User: The target is an HTH arsR-type domain-containing protein from Flavobacteriales.

Target sequence: MKLEITCTRAEANHKQLQNCMEALDNMEGSFQKMTKLLSIAGSDVRLRILYLLNLENELCPCDLADILKMSVPAISQHIRKIKDAGIINSRRDGQTLYYSLNKDETEIFSSIFKSIELIRKTA

Starting minibinder sequence: PLSREALIDVLRDVGERLIARGFDPEAVQAFVDEAARQIRAGQRRAVANAAHFFFMELADQAGEDDDEDNPEPLSVYGLFRRFQDAYESHWQ

Predicted complex (target, then binder):
């Protein structure tokens, strides 16, 4: 005859669950920001653009198009999405815009790109 | 491939449509004139970078959302794509 119940998860560590709930509440703004950034970076093309801007100080649209073997219109649409999210800044030099990572975002993306390098080493 | 003069014809038609949309005629004509000079000079990269710069400014002014798959033909992005398709046809 089985005796039950003192081993059920329903009677598990209530303090552990409360601590987890408080941890999520304390981080709510960070989750919202990271979700937005990951949504933008969740495109193969946009991820590569961001990687290149992290690798180089700044790049223009024609540089990105040449490197990625894409047309400038296709690059321009992706740049617009990244710019509208506040992830990159632009610098004008005559009729050319040069893009760079916003300094507030550089640390976050540097961490992401370190993870990409780790994946390469373990693949 | 598209001829140089056919590309310039597309550029001018795109400019006319931008003016009809209410963008500043002087700014649009200045872009069209300079891009035409760059096309005639064979300056592929300069044309592409200048077009990117100009159309990004117009999209900001219009408050247009990007539609990667299917921009409205007469939107800023639609007109940008029309020009760039001709550009790519010329410079294959």
């Amino acid at each position: 005859m089985k005796l039950e119940i003192t081993c059920t998860r329903a009677e598990a560590n209530h303090k552990q669950l409360q601590n987890c709930m408080e941890a999520l509440d304390n981080m709510e703004g960070s989750f919202q920001k990271m979700t937005k950034l990951l949504s933008i970076a969740g495109s193969d093309v946009r991820l590569r653009i961001l990687y290149l801007l992290n690798l180089e100080n700044e790049l223009c649209p024609c540089d990105l198009a040449d490197i990625l073997k894409m047309s400038v219109p296709a690059i321009s649409q992706h740049i617009r999405k990244i710019k509208d999210a506040g992830i990159i800044n632009s610098r004008r030099d005559g009729q050319t815009l040069y893009y760079s990572l916003n300094k507030d975002e550089t640390e976050i993306f540097s961490s992401i790109f370190k993870s990409i390098e780790l994946i390469r080493k373990t693949a | 491939p598209l001829s140089r003069e056919a590309l310039i014809d597309v550029l001018r038609d795109v400019g006319e449509r931008l003016i009809a949309r209410g963008f500043d005629p002087e700014a649009v004509q200045a872009f069209v004139d300079e891009a035409a000079r760059q096309i005639r000079a064979g300056q592929r990269r300069a044309v592409a970078n200048a077009a990117h710069f100009f159309f990004m400014e117009l999209a900001d002014q219009a408050g247009e959302d990007d539609d990667e798959d299917n921009p409205e033909p007469l939107s800023v992005y639609g007109l940008f794509r029309r020009f760039q398709d001709a550009y790519e046809s010329h410079w294959q």

Model: All structures and binding changes here are computed predictions, unconfirmed by measurement.

User: What does the binder mutation E68D do?

Model: E68, in a loop, forms a salt bridge with target R46 and touches K81. Predicted binding is about unchanged. The shorter aspartate pairs with K81 instead, so one salt bridge may simply replace another.

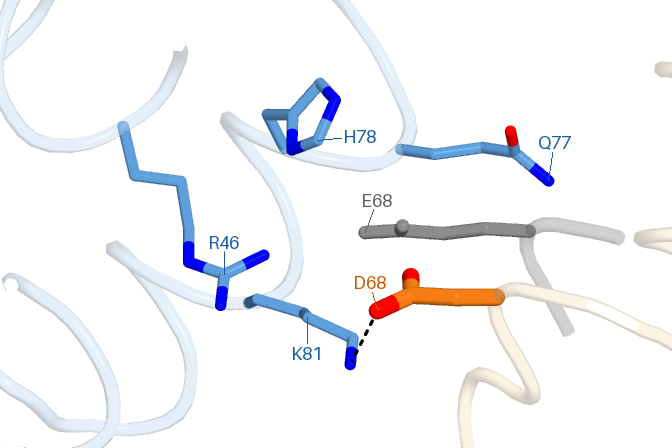
E68D, with the old side chain gray, the new one orange, and target R46, Q77, H78 and K81 blue. In every panel, a dashed line is a polar contact in that particular model; a bond that most other predictions lack is treated as absent in the text.

User: What about F53W?

Model: F53, in helix 3, rests against target R92, Q95 and L97. The mutant ranks about level with the baseline. Tryptophan meets the same residues, so its extra bulk apparently adds little.

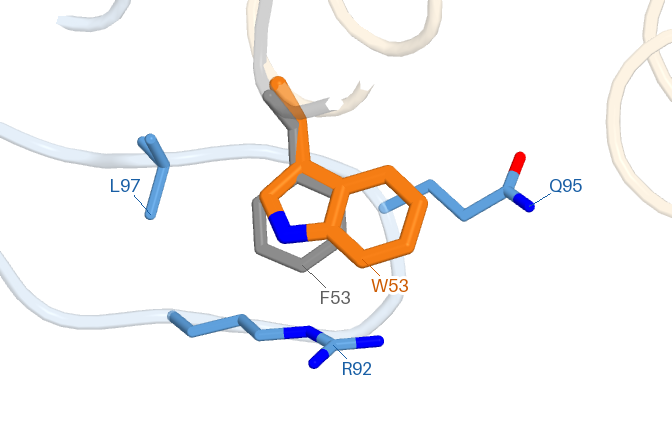
F53W beside target R92, Q95 and L97.

User: And E88D?

Model: E88, in helix 4, hydrogen-bonds to target S71. Predicted binding holds steady. Aspartate makes no lasting target contact, suggesting that this bond is dispensable.

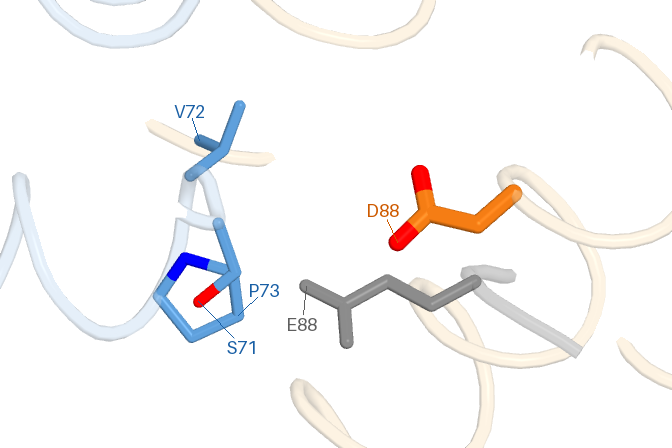
E88D with target S71, V72 and P73.

User: How does H52A fare?

Model: H52, in helix 3, nestles among target P61, S76, I79, L97 and Y99, hydrogen-bonding to S76 and Y99. Predicted binding is weaker. The mutant cannot be placed reliably, so its contacts are unknown, but a methyl group presumably replaces neither the ring's packing nor its hydrogen bonds.

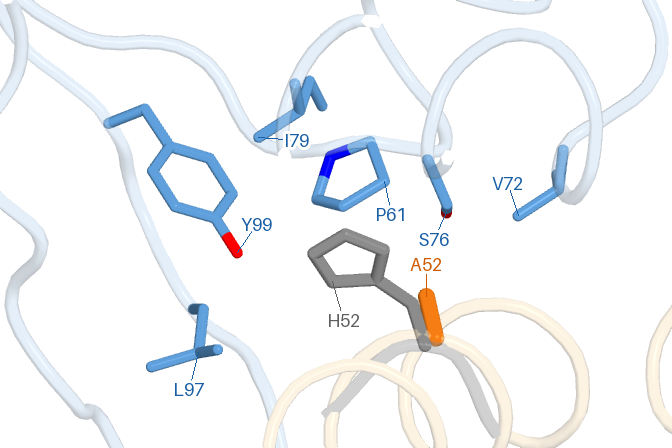
H52A among target P61, S76, I79, L97 and Y99.

User: What happens with E88S?

Model: This again replaces the glutamate that bonds to target S71. The ranking hardly moves. Serine has no stable partner on the target, further evidence that this position contributes little.

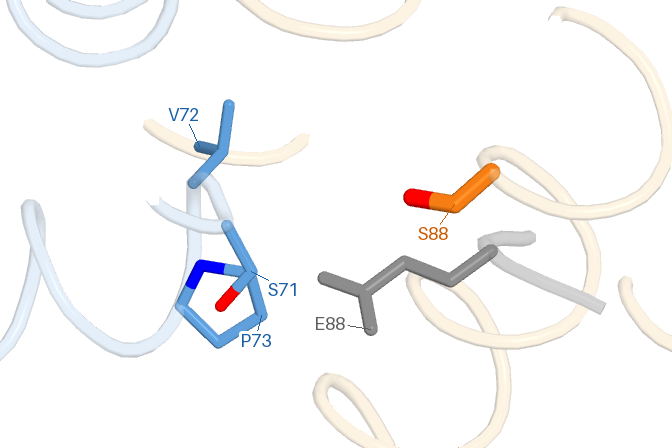
E88S with target S71, V72 and P73.

User: And R81Y?

Model: R81, in helix 4, hydrogen-bonds to target Q77. Predicted binding is much stronger, and this mutant becomes the baseline. Tyrosine lies against target P73 and A74 and hydrogen-bonds to the A74 backbone. Binder F80 also gains contact with target V72, amid other shifts. The ring probably suits this small nonpolar patch better than a flexible, charged arginine, while its hydroxyl anchors it.

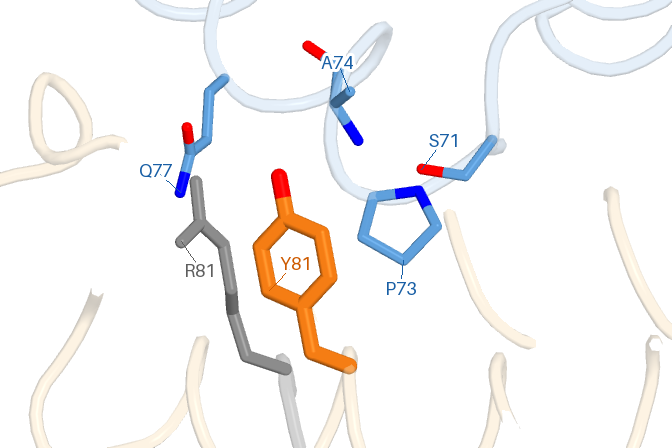
R81Y beside target P73, A74 and Q77.

User: What does F53Y do?

Model: Binder F53 touches target R92, Q95 and L97. The mutant ranks lower. Tyrosine keeps R92 and L97 and adds a hydrogen bond to R92, but loses Q95. Since the larger tryptophan is tolerated in the starting design, the trouble may be accommodating the hydroxyl rather than size alone.

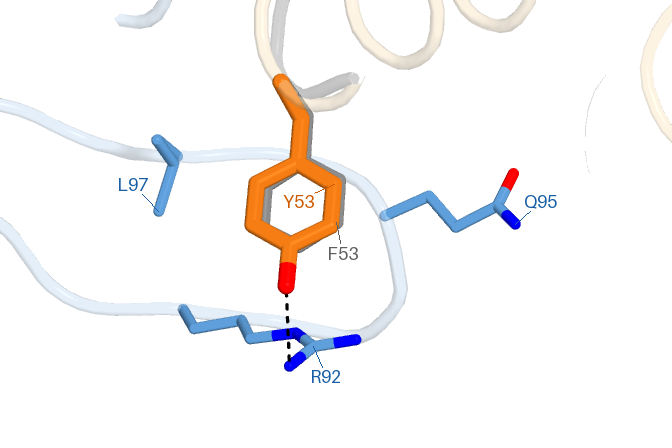
F53Y beside target R92, Q95 and L97.

User: How about F80L?

Model: F80, in helix 4, covers target V72 and P73. Predicted binding is sharply reduced. No dependable bound arrangement emerges. Leucine is also hydrophobic, so the patch may need the reach and flat face of a ring.

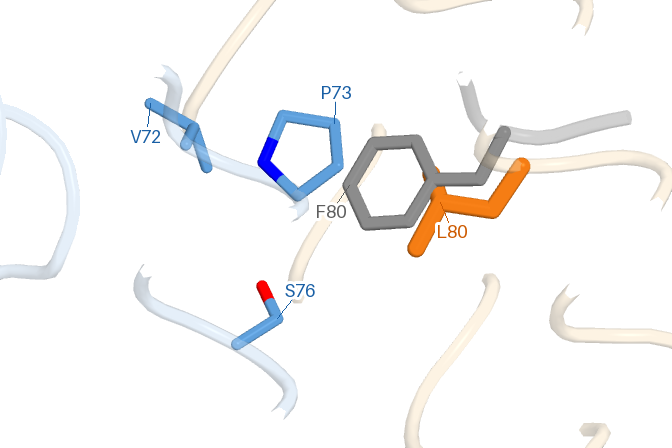
F80L with target V72, P73 and S76.

User: And Q84N?

Model: Q84, in helix 4, touches target S71 and P73. Predicted binding is improved, so Q84N joins R81Y in the baseline. Asparagine keeps only P73, while binder A48 gains contact with target C62. The shorter amide may let the binder settle better, though the contacts do not clearly explain the gain.

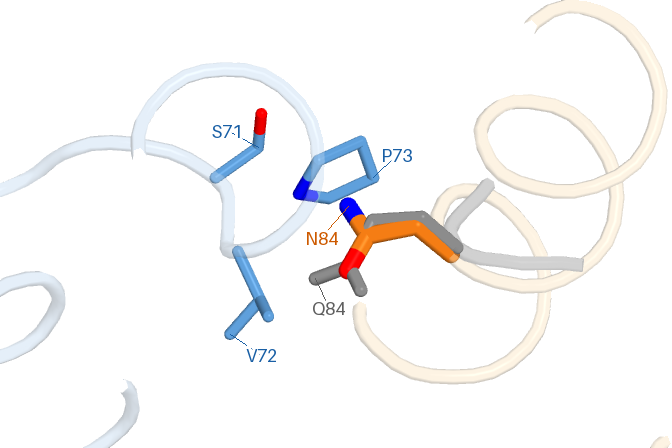
Q84N beside target S71, V72 and P73.

User: What does reverting with Y81R do?

Model: Binder Y81 sits on target P73 and bonds to the A74 backbone. The mutant ranks far lower. Arginine returns to its hydrogen bond with target Q77 and gives up both interactions, supporting the idea that tyrosine's fit here matters.

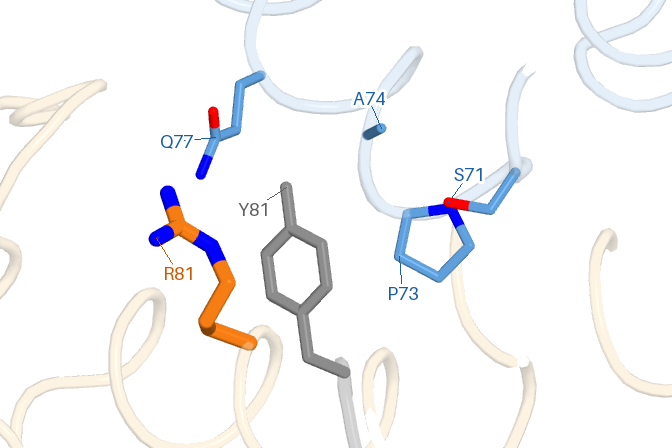
Y81R beside target P73, A74 and Q77.

User: What about F80N?

Model: This replaces the binder ring lying on target V72 and P73. Predicted binding is much weaker. Asparagine only grazes target R80, and several contacts along binder helix 3 rearrange. Like leucine, the small polar amide probably cannot supply the ring's broad packing surface.

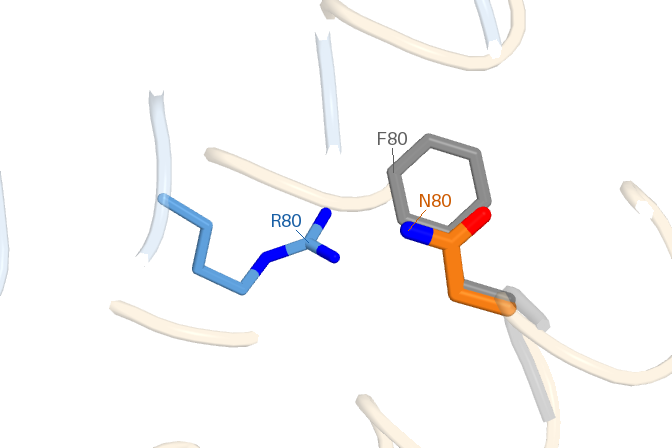
F80N near target R80, with the old binder overlaid on the new pose.

User: And Y77F?

Model: Y77, in helix 4, leans on target Q77. This mutant ranks higher, and the mutation is carried forward. Phenylalanine touches target P73 and S76 as well as Q77, while salt bridges form from binder D60 to target K83 and from binder D66 to target R80. Losing the hydroxyl may let the ring sit more snugly against the target helix.

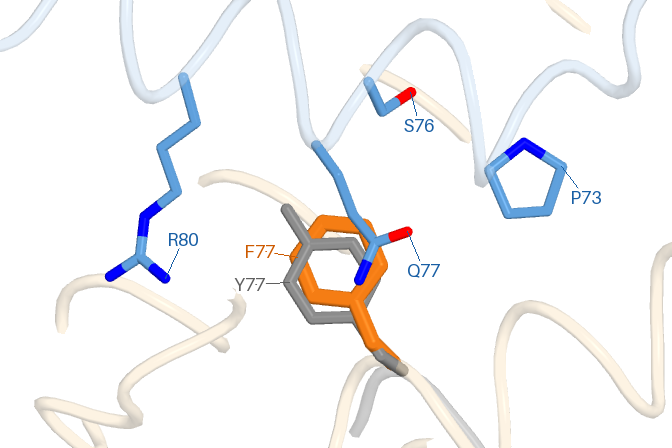
Y77F beside target P73, S76, Q77 and R80.

User: How does D66E in the binder fare?

Model: This loop aspartate pairs with target R80, touches target Q77 and makes a backbone hydrogen bond with it. Predicted binding is essentially unchanged. Glutamate holds none of these contacts, but binder E68 picks up a backbone hydrogen bond with Q77, so the loop may adjust to compensate.

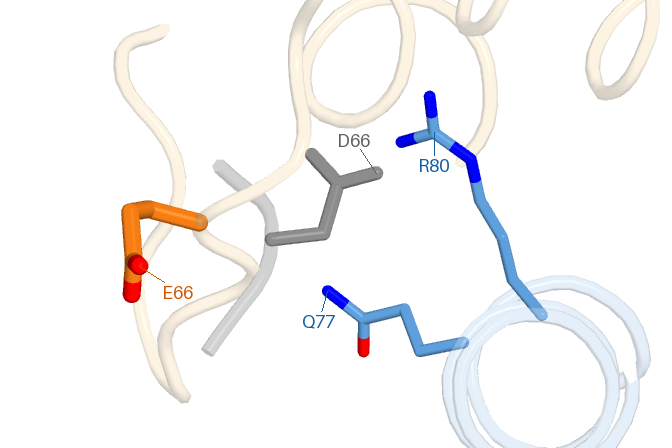
D66E with target Q77 and R80.

User: What happens with N49Q?

Model: N49, in helix 3, touches target C60 and T96 and hydrogen-bonds to the C62 backbone. Predicted binding is greatly reduced. Glutamine contacts C62 and T96 but bonds to T96 instead, and binder R44 loses its salt bridge with target D66. The extra methylene probably pushes the amide past its backbone partner.

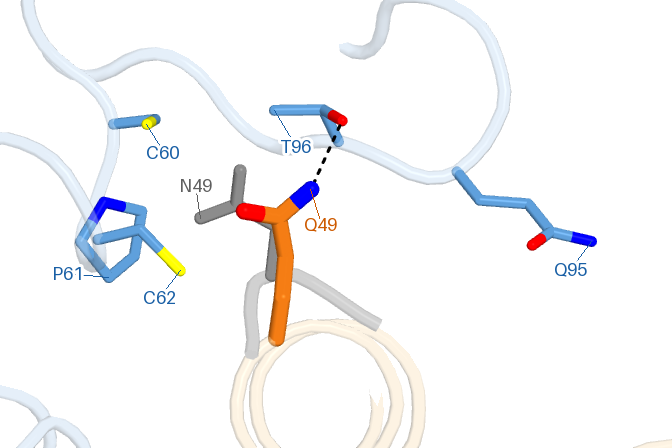
N49Q among target C60, P61, C62, Q95 and T96.

User: And D60Y?

Model: D60, in helix 3, forms salt bridges with target R80 and K83 but lies near the like-charged D84. The mutant ranks about the same. Tyrosine only brushes R80, so relief from repulsion may offset the lost attraction.

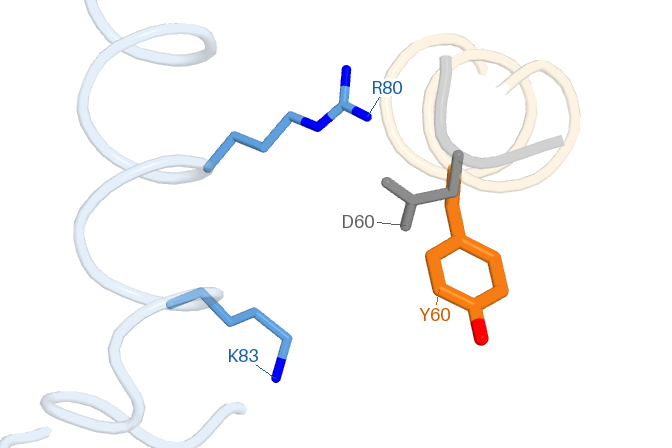
D60Y with target R80 and K83.

User: What about R44V?

Model: R44, in helix 3, forms a salt bridge with target D66. Predicted binding is weaker. Valine finds no lasting contact, and binder A48 leaves target C62. Losing the charge pair is the likely cost.

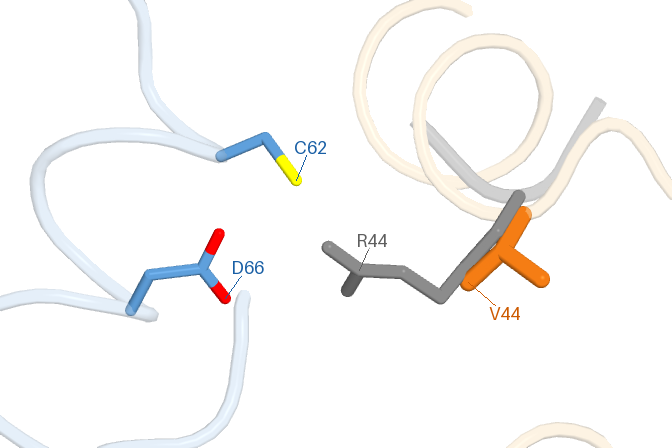
R44V with target C62 and D66.

User: What does E88K do?

Model: In this baseline, binder E88 only skims target S71. Reversing the charge leaves predicted binding about where it is. Lysine makes no persistent contact, consistent with the tolerance for aspartate and serine here.

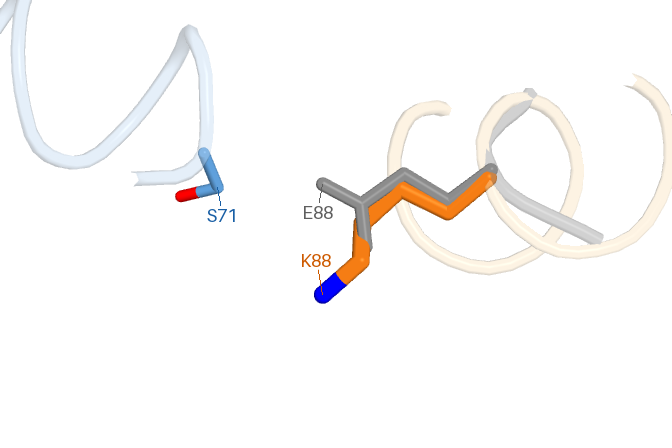
E88K with target S71.

User: And R44L?

Model: This replaces the binder arginine paired with target D66. The mutant ranks lower. Leucine has no stable target contact, and binder A48 again loses target C62. Neither nonpolar replacement makes up for arginine, which points to a need for its charge and reach.

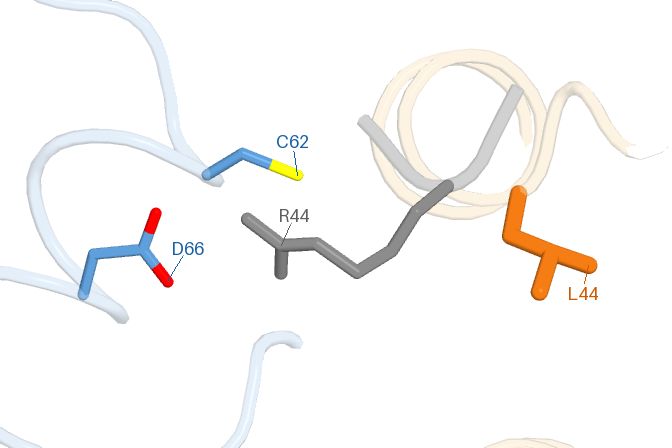
R44L with target C62 and D66.

User: Which design is best overall, and what does this target want?

Model: The best carries R81Y, Q84N and Y77F. Its predicted binding is far stronger than the starting design's, and its interface is modelled with confidence.

Final sequence: PLSREALIDVLRDVGERLIARGFDPEAVQAFVDEAARQIRAGQRRAVANAAHFFFMELADQAGEDDDEDNPEPLSVFGLFYRFNDAYESHWQ

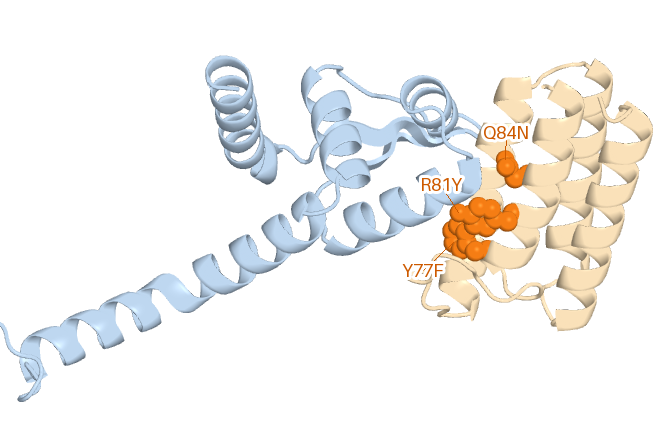
The final complex, with the target pale blue, the binder pale orange, and the side chains from Y77F, R81Y and Q84N as orange spheres.

The predictions favor an aromatic cluster on binder helix 4, facing the target helix from V72 to Q77. Phenylalanine suits positions 77 and 80, tyrosine at 81 combines packing with a bond to the target backbone, and the shorter asparagine is preferred to glutamine at 84.

On binder helix 3, they favor precisely placed polar groups: N49 reaching the backbone of target C62, H52 bonding to target S76 and Y99, and a positive R44 opposite target D66. Binder position 53 accepts phenylalanine or tryptophan, while 60, 66, 68 and 88 tolerate the replacements tried without a clear gain.

The predictions argue against replacing the binder's rings at 52, 80 and 81 with nonaromatic side chains, lengthening N49, putting tyrosine at 53, or making 44 nonpolar.